# A nanobody against Hymenobacter alpha-ribazole phosphatase

Target phosphatase: MDLYLIRHTRVATPAGICYGRADVPVAATYPEDEAAVRARLTDVLAANPAIYSSPLTRCRRLAEALAPGPIRFDDRLREYDFGHWELQPWDKLPAAELDPWMADYVAVPAPGGESFQDLHTRATTFLTELLTQPDTPEVAVLFSHSALIRALLCHCLGLPLANAFRLDIDYGSISKVRHRHGRFNVVYTNG

Starting nanobody, numbered sequentially like the target: QVQLQESGGGSVQAGGSLRLSCVASGSRVRYMIMDWYRQAPGKQRELVAGITPQGVTIYGDFVKGRFTISRDNAKNTVYLQMDSLKPEDTAVYYCAAKRPFGDSEDAKYWGHGTQVTVSS

This is the structural model for those sequences.
Amino acid sequence: MDLYLIRHTRVATPAGICYGRADVPVAATYPEDEAAVRARLTDVLAANPAIYSSPLTRCRRLAEALAPGPIRFDDRLREYDFGHWELQPWDKLPAAELDPWMADYVAVPAPGGESFQDLHTRATTFLTELLTQPDTPEVAVLFSHSALIRALLCHCLGLPLANAFRLDIDYGSISKVRHRHGRFNVVYTNG
Amino acid sequence: QVQLQESGGGSVQAGGSLRLSCVASGSRVRYMIMDWYRQAPGKQRELVAGITPQGVTIYGDFVKGRFTISRDNAKNTVYLQMDSLKPEDTAVYYCAAKRPFGDSEDAKYWGHGTQVTVSS
């Protein structure tokens, strides 16, 4: 299977606002951002891929615009749940909550949210089901988010989750993974 | 809004030292990935040094132990101590910041830069 991981386009949320699971709107630049992603996916979309997406608007809108066929939405493809921090300014978050989380966000959940390990578990459960289903597609396209894409890439590379942010994954970026004979190859990231 | 202001640039003889400072506002450097970049005329911007919220440091290969990145969270300031300076270190040095996690704002915030000139 060739798997393409698409990060959604830019968002309209004010600079410095924490969000993950919150359903924030796309930026005013969305038409240009969509066109740029479409231009880079033309050959991939022509191959009649299986399409999966996070249900959040910033992914759904891009998936609906680009998909040549049906889209399978899956809640496990959503971004990290920041819990009580959602839609709060990062600069205003209490140090008493941030300090333990920054020391080990792999294991420590955001208050009322999830840990990066929790996100990795739901992401890899989705990936296992995708790869083991009866009618495994030859090409799949996945519209998702920064942290989820990083967790999948860490899984494919055997990279510790603590090192996930060594991977740059920009708005509208494309990463390609190939799975053959039980083995992953990361073909490229952040293309 | 995150704003970064560099200082400490200037002219120095080869073999000399400079200490660059980057003062942040609108964010806490303690919770940011903080980087120093440099750009010489006609060249691409290149990473000099970086420090993560966890205190992990990285350096460009050309640094070869001559530079040290550090931070003072109480002053909301990041430093670049530059020792054993060479003429090829002549560039504009930029402070940059980004948040280390999630779909929040991924944009790198940039300072205006400070000129470093090393004469032979």
């Amino acid at each position: 299977m060739d798997l393409y991981l698409i990060r959604h386009t830019r968002v309209a949320t004010p600079a410095g606002i924490c969000y993950g699971r919150a359903d924030v709107p796309v930026a005013a630049t969305y038409p240009e951002d969509e066109a740029a992603v479409r231009a880079r996916l033309t050959d991939v979309l022509a191959a009649n891929p299986a399409i999966y997406s996070s249900p959040l608007t910033r992914c759904r809108r891009l998936a609906e615009a680009l998909a040549p066929g049906p889209i399978r939405f899956d809640d496990r493809l959503r971004e990290y749940d920041f819990g009580h921090w959602e839609l709060q300014p990062w600069d205003k978050l209490p140090a008493a909550e941030l300090d333990p989380w920054m020391a080990d966000y792999v294991a420590v959940p955001a208050p009322g949210g999830e840990s990066f390990q929790d996100l990795h578990t739901r992401a890899t459960t989705f990936l296992t089901e995708l790869l083991t289903q009866p009618d495994t597609p030859e090409v799949a396209v996945l519209f998702s988010h920064s942290a989820l894409i990083r967790a999948l890439l860490c899984h494919c590379l055997g990279l510790p989750l603590a090192n996930a942010f060594r991977l740059d994954i920009d708005y509208g970026s494309i990463s390609k993974v190939r799975h053959r004979h039980g083995r992953f190859n990361v073909v490229y990231t952040n293309g | 809004q995150v704003q970064l202001q560099e200082s400490g640039g200037g002219s120095v003889q080869a073999g000399g030292s400079l200490r660059l400072s980057c003062v942040a506002s609108g964010s806490r450097v303690r919770y940011m990935i903080m980087d120093w970049y440099r750009q010489a005329p006609g060249k691409q911007r290149e990473l000099v040094a970086g420090i993560t919220p966890q205190g992990v440091t990285i350096y460009g290969d050309f640094v070869k132990g001559r530079f040290t990145i550090s931070r003072d969270n109480a002053k909301n300031t990041v430093y670049l101590q530059m020792d054993s300076l060479k003429p090829e270190d002549t560039a504009v040095y930029y402070c940059a910041a980004k948040r280390p996690f999630g779909d929040s704002e991924d944009a790198k915030y940039w300072g205006h830069g400070t000129q470093v000139t090393v004469s032979s």

The binder's CDR1 lies along the target's helical Leu98, Asp99 and Met102, while CDR3 reaches an aromatic cluster and a polar patch around target Arg7. Every structure and effect here comes from a prediction model, not a measurement.

## CDR1 and the CDR3 tip

Round 1. p.Tyr31Ile with p.Asp103Ser vs. the starting design: predicted to be much weaker. Binder Tyr31 hydrogen-bonds to target Asp99, and binder Asp103 forms salt bridges with target Arg7 and Arg58. The variant cannot be placed reliably, and either loss could be responsible.

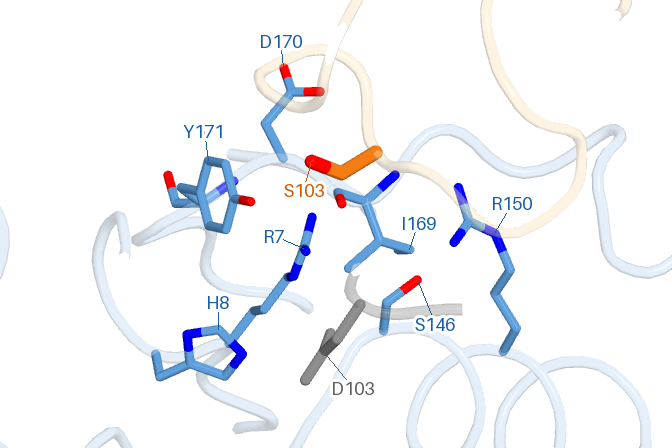
p.Asp103Ser overlaid on the earlier pose near target Arg7, His8 and Ser146, with the old side chain gray, the new one orange and target residues blue. Only one of the repeated predictions is pictured each time, with dashes for its possible hydrogen bonds; only those that persist from model to model count as bonds in the text.

Round 2. Against the starting design, p.Gly102Arg wins on predicted binding and is carried forward. Glycine offers only a backbone hydrogen bond to target Ser146, whereas arginine lies against target Trp90 and pairs with Asp91. The pose also shifts, bringing binder Ile33 to target Phe165 and binder Asp35 and Ile58 to target Arg166, so the benefit may be partly indirect.

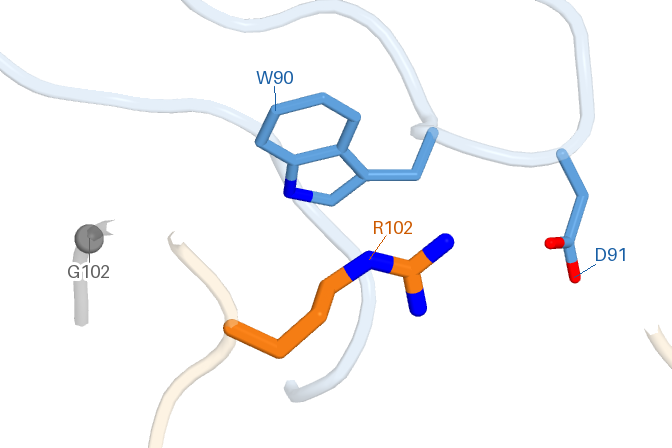
p.Gly102Arg beside target Trp90 and Asp91, with the old binder overlaid on the new pose.

Round 3. If the binder is given p.Tyr31Phe and p.Ile33Leu, it is predicted to bind about as well as the best design so far, which stays. Lacking a hydroxyl, Phe31 loses the hydrogen bond to target Asp99, and it trades Leu98 for Ala103. Leu33 adds target Arg166 to its Phe165 contact. Gains and losses may cancel.

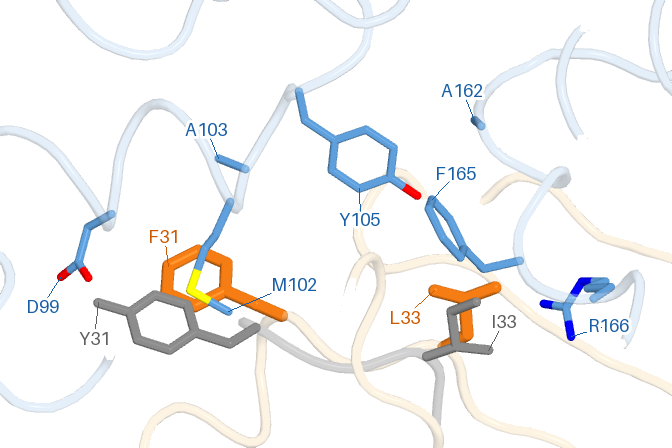
p.Tyr31Phe and p.Ile33Leu near target Asp99, Met102, Phe165 and Arg166.

Round 4. Following p.Phe101Met, the binder is expected to hold the target less tightly, so Phe101 stays. Its ring sits among target Tyr80, Phe82, Trp90, Trp101, Tyr105, Phe116 and Phe165. Methionine loses Phe82, Trp90 and Phe116, suggesting that a flexible chain fills this aromatic pocket less well.

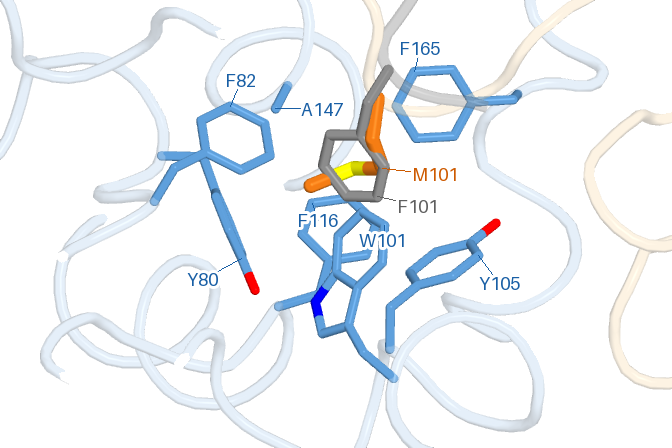
p.Phe101Met among target Tyr80, Phe82, Trp101, Tyr105, Phe116 and Phe165.

## CDR2 and the neighboring loops

Round 5. Against the target, the p.Pro53Ala variant is predicted to perform on par with the best design so far and is not kept. Proline only grazes target Met102 and alanine makes no lasting contact, so there seems little to lose here.

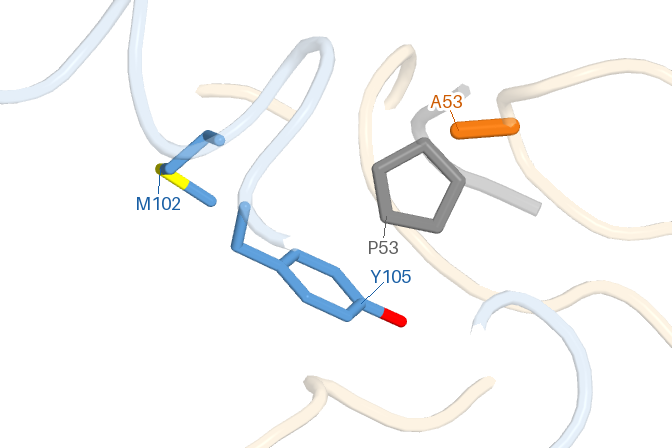
p.Pro53Ala near target Met102 and Tyr105.

Round 6. p.Ile33Leu with p.Thr52Ala vs. the best design so far: predicted to be stronger, and both are kept. Leu33 again spans target Phe165 and Arg166. Ala52 rests on target Ala162, which threonine only brushes, and binder Pro53 gains target Ala103 and Tyr105. A smaller residue at 52 may let CDR2 settle closer, but neither substitution is tested alone.

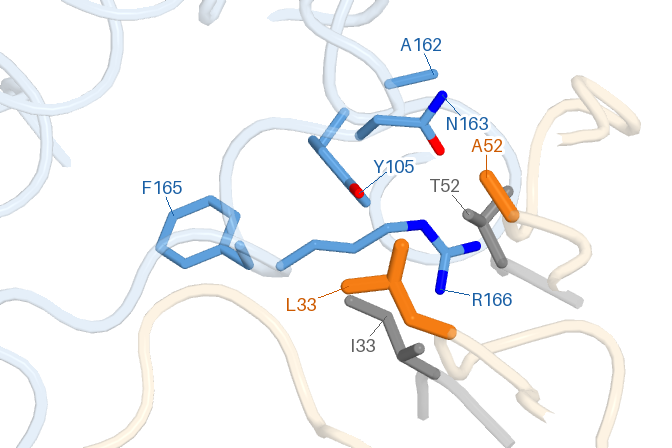
p.Ile33Leu and p.Thr52Ala near target Ala162, Phe165 and Arg166.

Round 7. Against the best design so far, p.Gly50Arg with p.Arg102Lys loses heavily on predicted binding and is discarded. The binder adopts another pose. Gly50 lies just at the edge of target Arg166, whereas Arg50 finds no stable partner, and Lys102 leaves target Trp90 to hydrogen-bond with Tyr19. Repulsion from Arg166 and loss of arginine's flat group on Trp90 are both plausible causes.

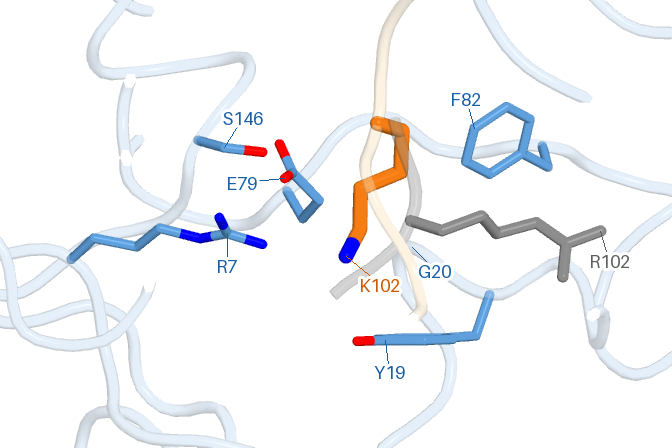
p.Arg102Lys near target Tyr19, Glu79 and Phe82, with the old binder overlaid on the new pose.

## Along CDR3

Round 8. If the binder is given p.Ala107Ser, it is expected to bind no differently, and Ala107 stays. Neither residue makes lasting contact with the target, which probably explains the tie.

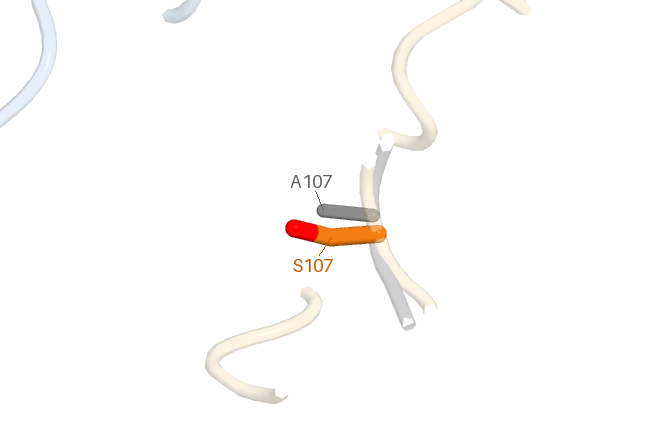
p.Ala107Ser, with no target residue close enough to be drawn.

Round 9. Following p.Arg102Ser and p.Asp106Phe, the binder is expected to bind far less tightly, and both are dropped. Serine hardly reaches target Trp90, where arginine rests, and Phe106 only skims target Tyr171 from a previously unengaged position. The pose shifts and binder Ala52 leaves target Ala162. Losing the Trp90 contact may matter, though the effects cannot be separated.

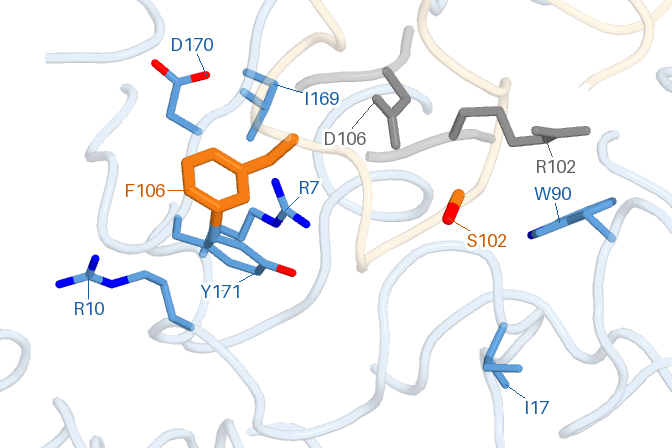
p.Arg102Ser and p.Asp106Phe near target Trp90 and Tyr171.

Round 10. Against the target, the variant with p.Tyr31Phe and p.Asp103Glu is predicted to outperform the best design so far, and replaces it. Phe31 keeps tyrosine's contacts with target Asp99, Met102 and Ala103. Asp103, by now holding only target Tyr171, gives way to a longer acid that forms a salt bridge with target Arg7 and a hydrogen bond with Ser146. Binder Arg28 also gains target Leu98, Asp99 and Met102. Glutamate's reach is a plausible explanation, but it is not isolated.

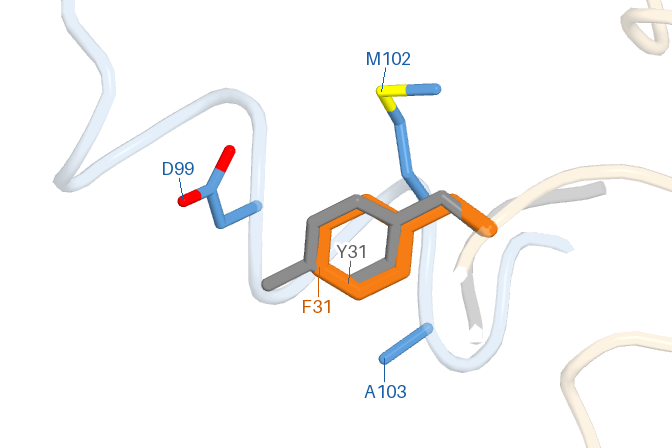
p.Tyr31Phe beside target Asp99, Met102 and Ala103.

## CDR1 and CDR2 on the target's helices

Round 11. p.Leu33Ala with p.Gly50Leu vs. the best design so far: predicted to be much weaker, so neither is kept. Alanine gives up leucine's contacts with target Phe165 and Arg166. Leu50 presses on Arg166 more than glycine does, but binder Ala52 and Pro53 lose their contacts. A gap at 33 or crowding at 50 could be responsible.

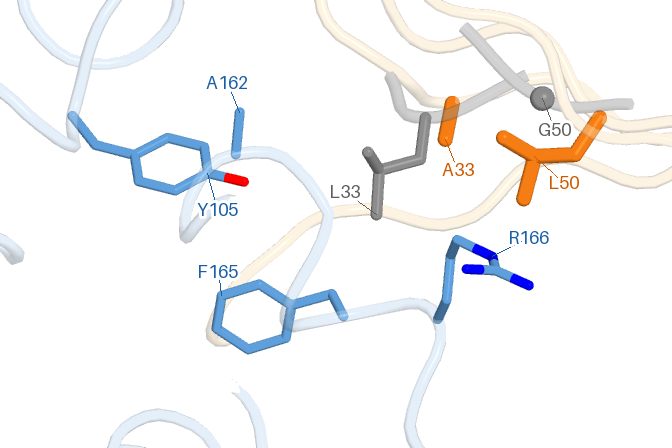
p.Leu33Ala and p.Gly50Leu near target Phe165 and Arg166.

Round 12. Against the best design so far, p.Arg28Tyr with p.Leu33Asn loses badly on modelled binding and is set aside. Tyr28 keeps target Leu98, but loses Met102 and replaces the Asp99 salt bridge with a hydrogen bond. Binder Arg30 loses its Asp99 bridge too. Polar Asn33 only grazes target Phe165 and Arg166, so both charge pairing and nonpolar contact appear to suffer.

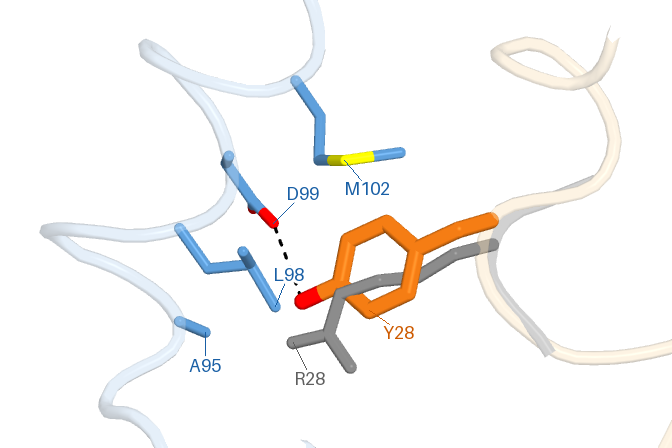
p.Arg28Tyr beside target Ala95, Leu98, Asp99 and Met102.

Round 13. If the binder is given p.Val56Tyr, it is predicted to bind worse, so Val56 stays. Valine touches target Pro160 and Ala162, while tyrosine keeps only Ala162. Binder Pro53 also loses target Ala103 and Tyr105, suggesting that the bulky ring unsettles CDR2.

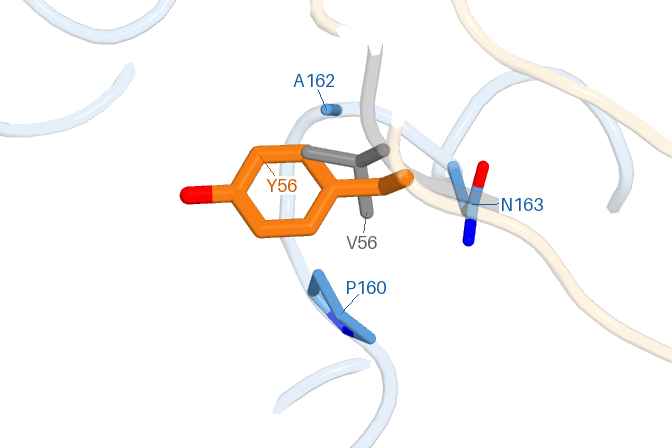
p.Val56Tyr near target Pro160, Ala162 and Asn163.

Round 14. Following p.Met34Asp and p.Ala52Asp, predicted binding is far less tight, and both are dropped. Met34 scarcely meets target Arg166, and Asp34 makes no lasting contact. Asp52 loosens alanine's fit against target Ala162 without pairing with Arg166. Position 34 usually faces a nanobody's core, so a charge there may also disturb the fold.

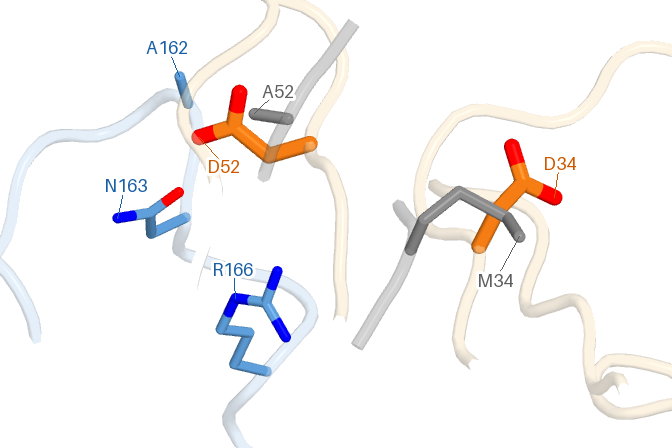
p.Ala52Asp and p.Met34Asp near target Ala162, Asn163 and Arg166.

## The aromatic pocket

Round 15. Against the target, the p.Phe101Val variant is predicted to perform far worse than the best design so far and is not kept. Valine retains most of phenylalanine's aromatic neighbors but, like methionine, misses target Phe116. Binder Pro53 also loses its contacts. The short side chain probably leaves the pocket underfilled.

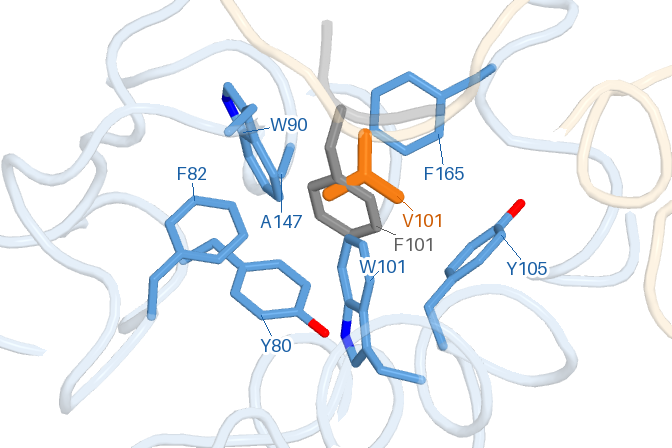
p.Phe101Val among target Tyr80, Phe82, Trp101, Tyr105 and Phe165.

## What the target wants

The best design overall comes from round 10 and carries p.Tyr31Phe, p.Ile33Leu, p.Thr52Ala, p.Gly102Arg and p.Asp103Glu. It is predicted to bind far better than the start, with a confidently modelled interface.

Its sequence: QVQLQESGGGSVQAGGSLRLSCVASGSRVRFMLMDWYRQAPGKQRELVAGIAPQGVTIYGDFVKGRFTISRDNAKNTVYLQMDSLKPEDTAVYYCAAKRPFRESEDAKYWGHGTQVTVSS

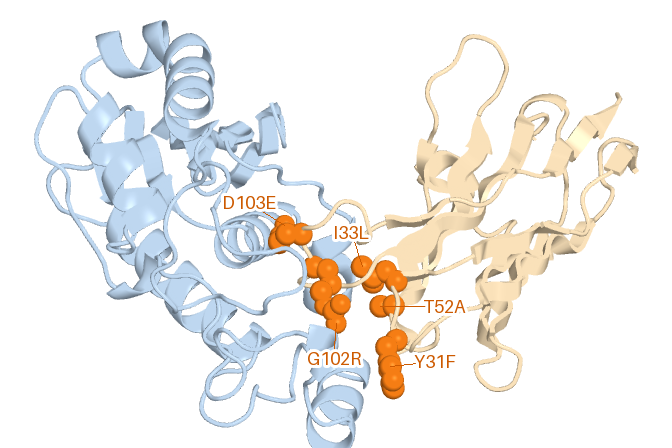
The whole final complex, with the target pale blue, the binder pale orange and side chains that differ from the start as orange spheres.

Single substitutions give the clearest guidance. The predictions favor phenylalanine at binder 101 for the aromatic pocket, arginine at 102 against target Trp90, and compact valine at 56 beside target Pro160 and Ala162.

On evidence from paired substitutions, they also favor leucine at binder 33 over target Phe165 and Arg166, alanine at 52 against Ala162, an aromatic ring at 31 on Met102, and glutamate at 103 reaching Arg7. The modelled salt bridges join binder Arg28 and Arg30 to target Asp99, binder Asp35 to target Arg166, and binder Lys98 to target Asp168.

The predictions argue against methionine or valine at binder 101 and tyrosine at 56. Less certainly, they disfavor bulk at 50, small or polar residues at 33, acids at 34 or 52, and replacing Arg28 or Arg102.